Side-chain substitutions in a nanobody against a phospholipase A2

The target is a phospholipase A2 from Strongyloididae, or possibly one domain of it: MSKVWTFLFFLLFFKNNVYSKPQLDGQVWQCGDNFINRYLALKGALLSCTKNQSLKINNCCQIHDNCYDEKTLSKYECDTSLDKCFGDAISIEIGLKKFTCKVLISTFQIFVEMFGNRAYNKTI

The starting binder is a nanobody of 114 residues: QVQLVESGGGLVQAEGSLRLSCLVSGDISYVVSMGWYRQAPGKQREFVARIEDDGSTSYADSVRGRFTISKDNSKKTLYLQMGSLQPEDTAVYYCRLKTDDYYWGQGTQVTVSS

Predicted structure:
């Protein structure tokens, strides 16, 4: 039952946003593995992080995606670098925004753990 | 439908130059990056060069300083300028478009004679 509601929600959300690319400050948003997840990740970042944190997080995701695409480093090395990059990105703020942004980043790290093997092994 | 068509491959002598082109046609909602990959016989396809939506570029170590990736958005064309070519650069070169998915061209043969 909850999986059906989750699926229907994603389909509606995807449909409404398929014609626009997620962007922040003129940069393509790269956190996430598809349109829906990228859109959700961007909206989460806008709610939980400052704009400057979000720009740094996006750069972390770009580096990580390229690390997976190039395959010169292991998945473990790519993911470890991402975790460090995220830590640096959230730490440019203090107080509430550091905390709320850290919660968002924890969600991203869970998605990398759950779906990372498939993404890393995707044929180039 | 999105299509990628590579051209400009051929036979060239070592230390020579070649320019590959990739024409993108079809309806694209957005682009994350474009790039070039290559596959030598019996080997896995490997990364060569990438250009991001913001124009920043990345290269494999084996081609850095010799190859230059660029794009012309008005012509919907991606380029790879290859200089100082060596026999080990012999491969089929593939254009790739990254959106939410990956789109590949059919490839163009580059052969570098010694």

Residues are numbered sequentially along each chain, not by an antibody scheme. Every structure here is a model, and every effect on binding comes from calculation rather than experiment.

The site has a helical part, including the target's Arg38, Gln62, Asn66, Asp69 and Glu70, and a loop part, including Lys21, Val28, Gln30 and Ile124. The binder meets it with all three CDR loops and with framework residues Tyr37 and Phe47. Each candidate is built on, and compared with, the best design so far, called the baseline.

What happens with phenylalanine in place of the binder's Val32 and histidine in place of Arg50? Val32, in CDR1, rests against the target's Gln30, while Arg50, in CDR2, hydrogen-bonds to Asn66 and forms a salt bridge with Glu70. The pair is predicted to impair binding severely, and no reliable pose emerges. Phenylalanine may be too bulky, or histidine too short and weakly charged; either could be responsible.

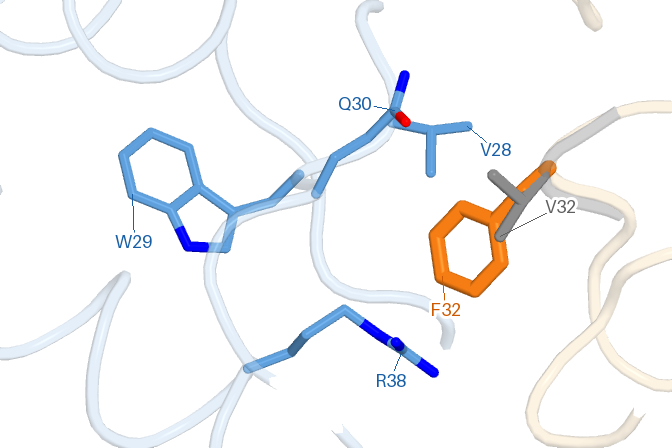
Phenylalanine in place of Val32, overlaid on the earlier pose near target Val28, Gln30 and Arg38, with the old side chain gray, the new one orange and target residues blue. Here and below, any dashes link polar atoms that lie close in one sampled model; only those that persist from model to model count as bonds in the text.

How about methionine in place of Asp53, in CDR2, and isoleucine in place of Tyr102, in CDR3? Asp53 lies against the target's Val28, and Tyr102 only grazes Asp69. The change is predicted to be neutral, so the baseline stays. Neither new residue keeps a steady contact, and the binder's Tyr30 leaves the target's Lys21. Both substituted positions appear to contribute little.

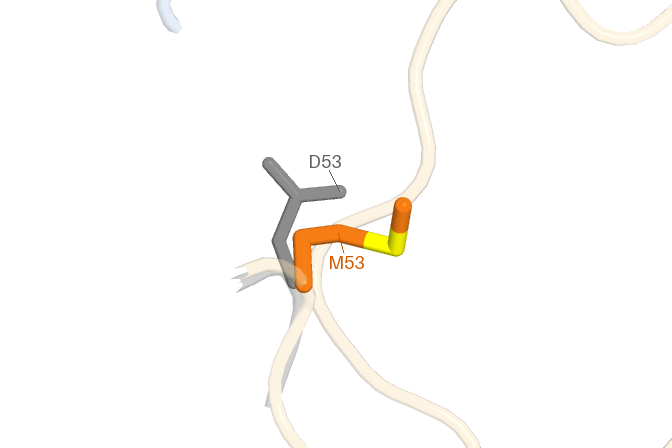
Methionine in place of Asp53, with the old binder overlaid on the new pose and no target residue near enough to draw.

What follows from leucine in place of Tyr30 and methionine in place of Glu52? Tyr30, in CDR1, touches the target's Lys21 and hydrogen-bonds to Arg38; Glu52, in CDR2, touches Gln62 and hydrogen-bonds to Asn66. The modelled interaction gets stronger, and both substitutions enter the baseline. Leu30 settles on the target's Val28, Met52 keeps the Gln62 contact, and the binder's Tyr37 gains packing and a hydrogen bond with Asp69. Hydrophobic packing and the removal of a negative charge near an acidic helix may both help, but their shares are unknown.

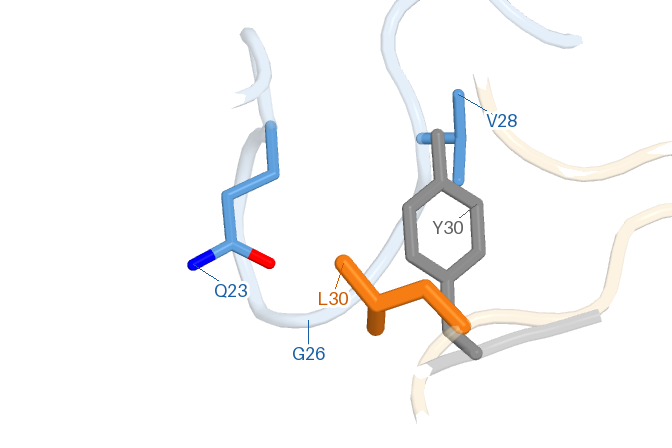
Leucine in place of Tyr30 near target Gln23, Gly26 and Val28, with the old binder overlaid on the new pose.

What of glutamine in place of Leu30 and asparagine in place of Thr99, in CDR3? Leu30 leans on the target's Val28, which Thr99 only brushes. This candidate is expected to be a much weaker binder. Both new amides lie against the target's Lys21 instead, which suggests that this is a poor exchange for hydrophobic contact with Val28.

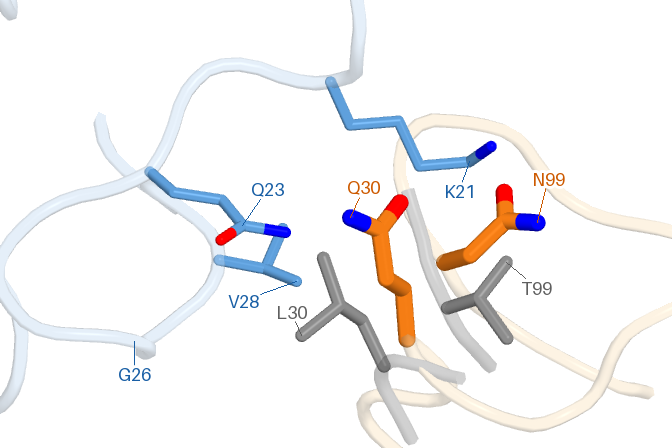
Glutamine in place of Leu30 and asparagine in place of Thr99, with target Lys21, Gln23 and Val28.

How does the binder respond to aspartate in place of Leu30 and isoleucine in place of Val32? Both old residues touch the target's Val28, and Val32 also meets Gln30. The pair is computed to be highly unfavorable, with no dependable pose. A carboxylate is a poor partner for valine, though the larger isoleucine may share the blame.

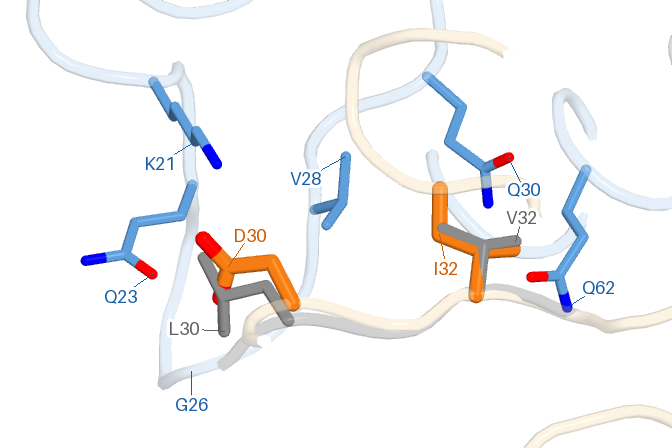
Aspartate in place of Leu30 and isoleucine in place of Val32, overlaid on the earlier pose near target Val28 and Gln30.

And histidine alone in place of Val32, which sits against the target's Val28 and Gln30? It is predicted to be strongly deleterious, and the model cannot place the binder with confidence. This single substitution shows that position 32 is sensitive, plausibly because a ring needs more room than valine does.

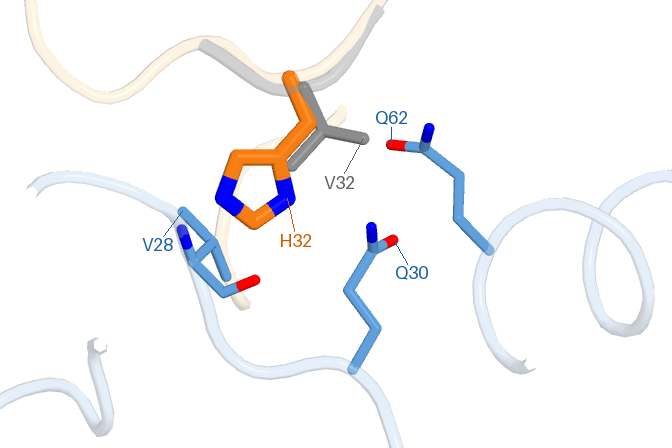
Histidine in place of Val32, overlaid on the earlier pose near target Val28, Gln30 and Gln62.

What does asparagine do in place of Leu30, the partner of the target's Val28? The modelled interaction gets far weaker, and no convincing pose remains. Asparagine is branched much like leucine but is polar, so the likely loss is the hydrophobic character of the contact.

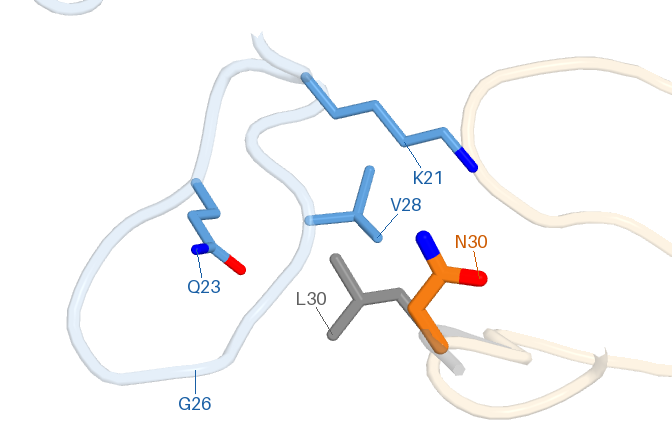
Asparagine in place of Leu30, overlaid on the earlier pose near target Gln23, Gly26 and Val28.

What about alanine in place of Leu30 and glutamine in place of Arg50? Leu30 covers the target's Val28, while Arg50 hydrogen-bonds to Asn66 and, in this baseline, pairs with both Asp69 and Glu70. Binding is predicted to be greatly impaired, again without a trustworthy pose. Alanine offers less nonpolar surface and glutamine has no charge, so either loss could explain it.

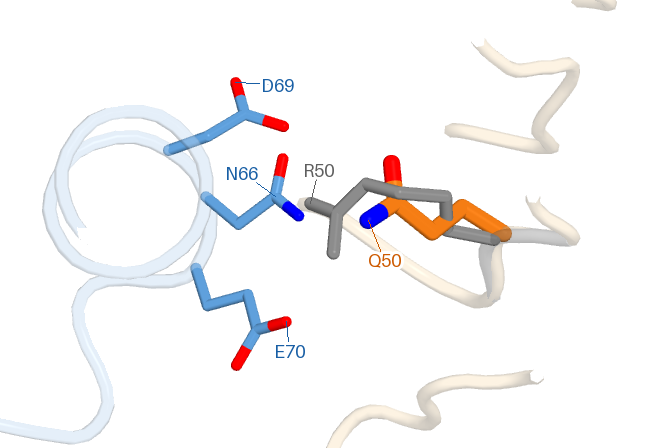
Glutamine in place of Arg50, overlaid on the earlier pose near target Asn66, Asp69 and Glu70.

Where does asparagine in place of Leu30 lead when joined by threonine in place of Ser58? Leu30 contacts the target's Val28, and Ser58, in CDR2, hydrogen-bonds to Glu70. The result is computed to be very unfavorable, and the pose is unresolved. Asparagine does this much alone, so we learn only that threonine does not rescue it.

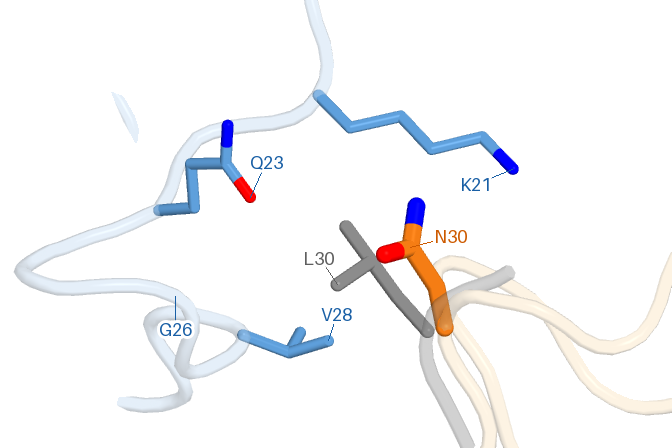
Asparagine in place of Leu30, overlaid on the earlier pose near target Lys21, Gln23 and Val28.

What should we expect from proline in place of Arg50 and glutamate in place of Ser58? Arg50 engages the target's Asn66, Asp69 and Glu70, and Ser58 also bonds to Glu70. A far weaker binder is expected, with no credible pose. Proline removes a positive charge and constrains the backbone, while glutamate brings a negative charge toward Glu70; both probably suit this acidic patch poorly.

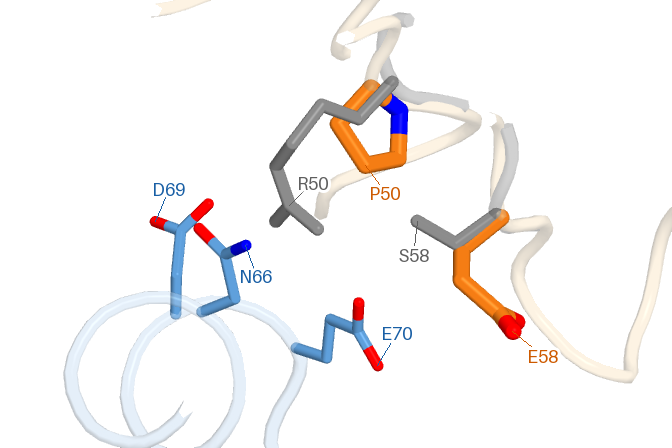
Proline in place of Arg50 and glutamate in place of Ser58, overlaid on the earlier pose near target Asn66, Asp69 and Glu70.

How do isoleucine in place of Val32 and glutamine in place of Met52 fare? Val32 touches the target's Val28 and Gln30, and Met52 lies along Gln62. Together they are predicted to be strongly deleterious. Ile32 keeps both contacts, but Gln52 only skims Gln62 and Asn66. The binder's Tyr37 loses Asp69 and its Lys98 loses a hydrogen bond to Gln30, although its Ser29 gains one to Lys21 and its Leu30 reaches Gln23. The binder seems to sit less well, and either substitution could be the cause.

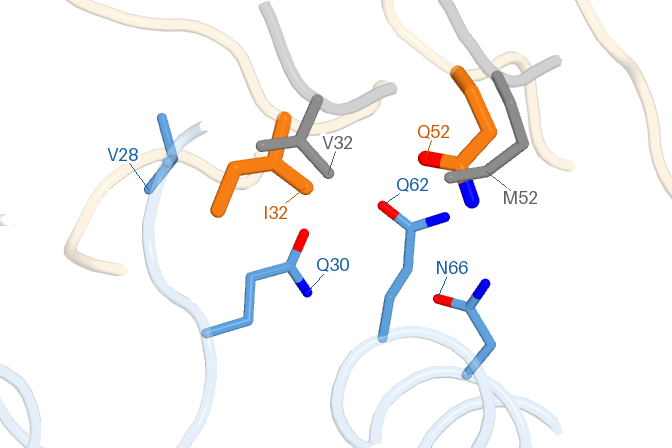
Isoleucine in place of Val32 and glutamine in place of Met52, with target Val28, Gln30, Gln62 and Asn66.

What comes of valine in place of Ile28 and glutamine in place of Met34? Neither of these CDR1 residues has a steady contact with the target. Predicted binding is essentially unchanged, and neither substitution is kept. The new residues make no lasting contact either, which probably explains the indifference.

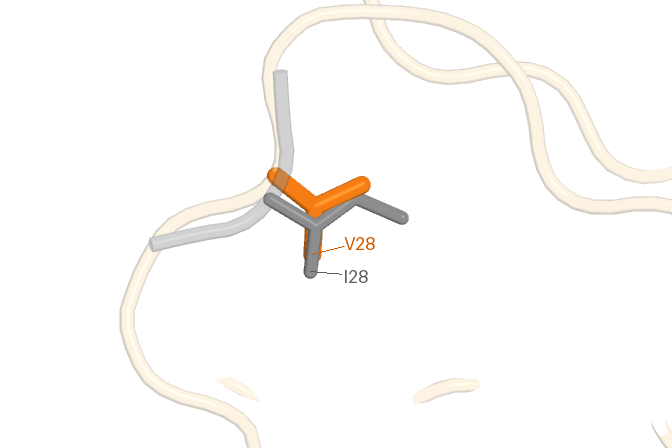
Valine in place of Ile28, with no target residue near enough to draw.

What if valine in place of Ile28 comes with aspartate in place of Ser29, another CDR1 residue without a steady partner? This is predicted to be beneficial, and both substitutions join the baseline. Asp29 forms a salt bridge with the target's Lys21, and the binder's Leu30 adds contact with Gln23. The new valine still has no steady contact, so the charge pair is the likelier cause, though aspartate is not tested alone.

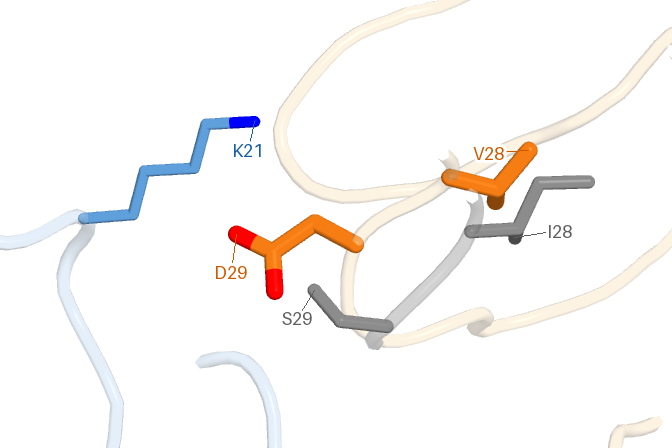
Aspartate in place of Ser29 and valine in place of Ile28, with target Lys21.

What is the effect of serine in place of Asp29 and lysine in place of Arg50? Asp29 pairs with the target's Lys21, and Arg50 with Asp69 and Glu70. The modelled interaction gets much weaker. Ser29 hardly reaches Lys21, and Lys50 holds Asn66 and Asp69 but not Glu70. The pose shifts: the binder's Leu30 and Val32 both leave the target's Val28, and Leu30 moves to Phe35. Arginine's broad charged group may be needed to span both acids, but the lost Lys21 bridge could matter too.

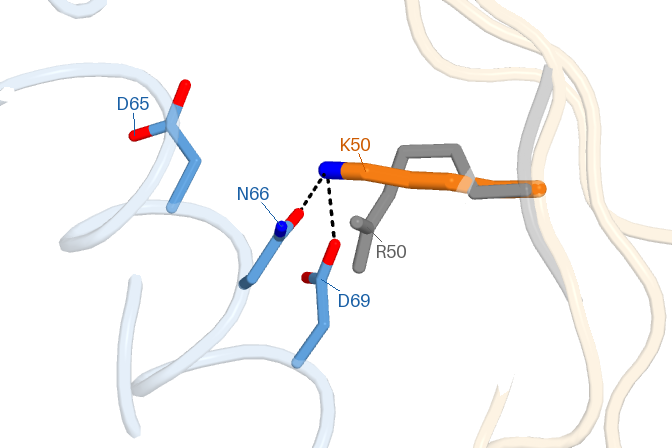
Lysine in place of Arg50 near target Asp65, Asn66 and Asp69, with the old binder overlaid on the new pose.

What happens with glycine in place of Asp100, in CDR3? The aspartate touches the target's Lys21 and holds Arg38 through a salt bridge and a backbone hydrogen bond. Glycine is predicted to impair binding. The backbone bond survives and the binder's Gln44 gains a hydrogen bond to Thr123, but the side-chain contacts vanish. Glycine probably leaves useful surface uncovered and may loosen the loop.

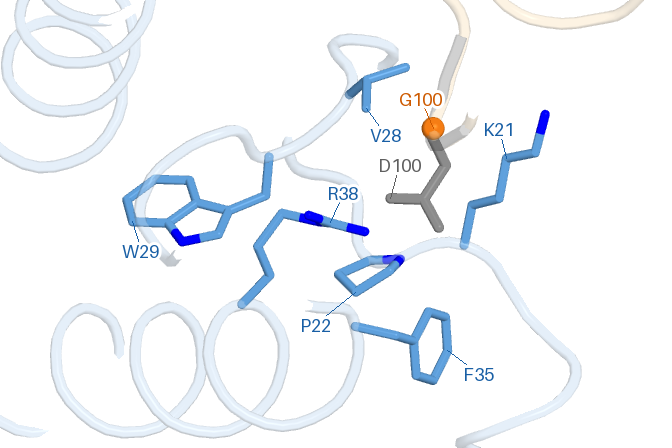
Glycine in place of Asp100, with target Lys21, Pro22, Val28 and Arg38.

And alanine in place of Met52, which rests on the target's Gln62? The substitution is computed to be unfavorable. Ala52 scarcely reaches Gln62, and a hydrogen bond gained between the binder's Ser58 and Glu70 does not compensate. Methionine's packing therefore appears to count in its own right.

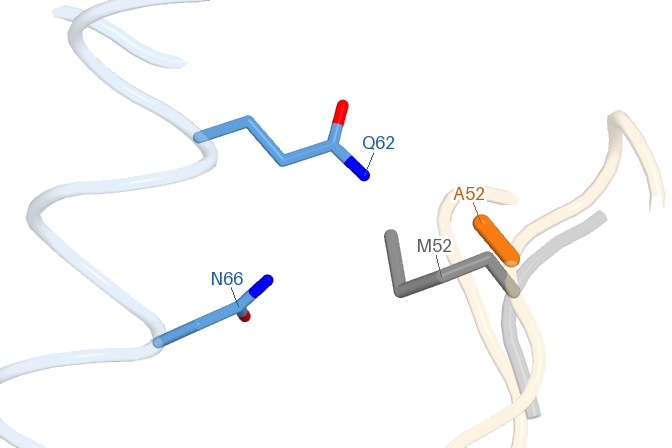
Alanine in place of Met52, with target Gln62 and Asn66.

How about methionine in place of Asp29 and arginine in place of Ser58? Asp29 pairs with the target's Lys21, while Ser58 only grazes Glu70 in this baseline. The candidate is expected to be a weaker binder. Arg58 forms a salt bridge with Glu70, but Met29 finds no steady partner, and the binder's Asp100 switches its salt bridge from Arg38 to Lys21. The losses seem to outweigh the new bridge, though arginine's own effect is unknown.

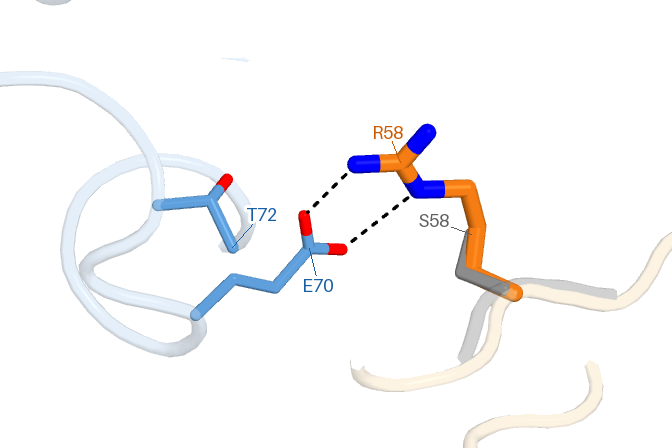
Arginine in place of Ser58, with target Glu70 and Thr72.

What does phenylalanine do in place of Asp100, which touches the target's Lys21 and bonds to Arg38 through both side chain and backbone? It is predicted to improve binding and is carried into the baseline. The salt bridge goes, but the backbone hydrogen bond stays, and the ring lies against the target's Lys21, Pro22, Gln23 and Val28. Taken with the glycine result, this suggests that covering the loop is worth more than an exposed charge pair.

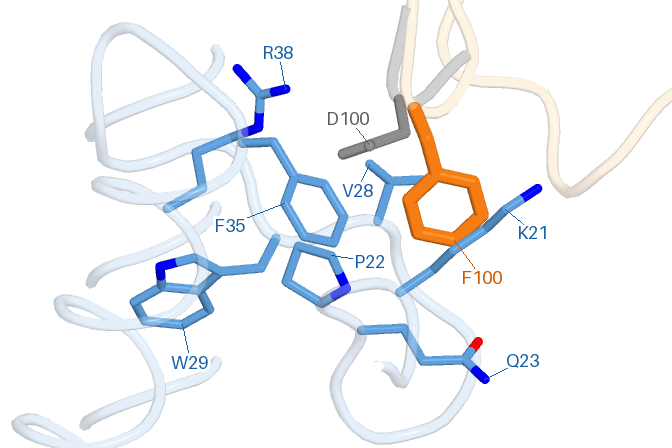
Phenylalanine in place of Asp100, with target Lys21, Pro22, Gln23, Val28 and Arg38.

What of alanine in place of Asp29 and leucine in place of Met52? Asp29 pairs with the target's Lys21, and Met52 contacts Gln62. The combination is predicted to be severely deleterious. Ala29 has no steady partner, and Leu52 only brushes Gln62 and Asn66. Branched leucine may lack methionine's reach, but its effect cannot be separated from the missing salt bridge.

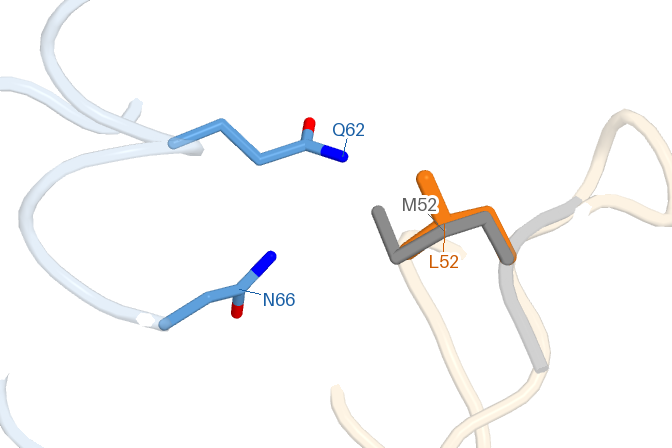
Leucine in place of Met52, with target Gln62 and Asn66.

The best design overall carries valine in place of Ile28, aspartate in place of Ser29, leucine in place of Tyr30, methionine in place of Glu52 and phenylalanine in place of Asp100. Its interface is modelled with confidence, and it is expected to be a much stronger binder than the starting nanobody.

Its sequence is: QVQLVESGGGLVQAEGSLRLSCLVSGDVDLVVSMGWYRQAPGKQREFVARIMDDGSTSYADSVRGRFTISKDNSKKTLYLQMGSLQPEDTAVYYCRLKTFDYYWGQGTQVTVSS

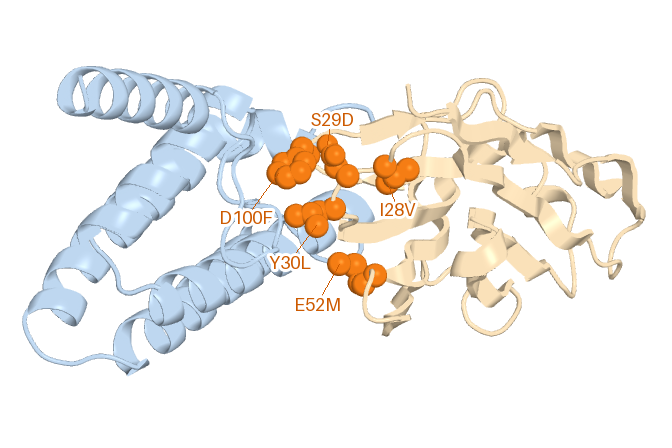
The whole final complex, with the target pale blue, the binder pale orange and the side chains that differ from the start as orange spheres.

What, then, does this target want? Around its Val28, the predictions favor nonpolar side chains from the binder: leucine at 30, a small valine at 32 and phenylalanine at 100, whose backbone also bonds to the target's Arg38. At the edge of that patch they favor aspartate at 29, opposite the target's Lys21, and against its Gln62 a long, flexible methionine at 52.

On the acidic helix, the predictions favor keeping the binder's Arg50, which reaches the target's Asn66, Asp69 and Glu70. The binder's Arg96 and Tyr37 also hold Asp69, Lys98 meets Asp65 and Gln30, Phe47 rests on Glu70, and Tyr37 and Trp104 touch Ile124, although none of these is tested by substitution. Binder positions 28, 34, 53 and 102 appear tolerant of the changes tried.

The predictions argue against polar residues at binder position 30, rings at 32, alanine at 52 and glycine at 100. They also disfavor every candidate that gives up Asp29 or Arg50, though each of those carries a second substitution.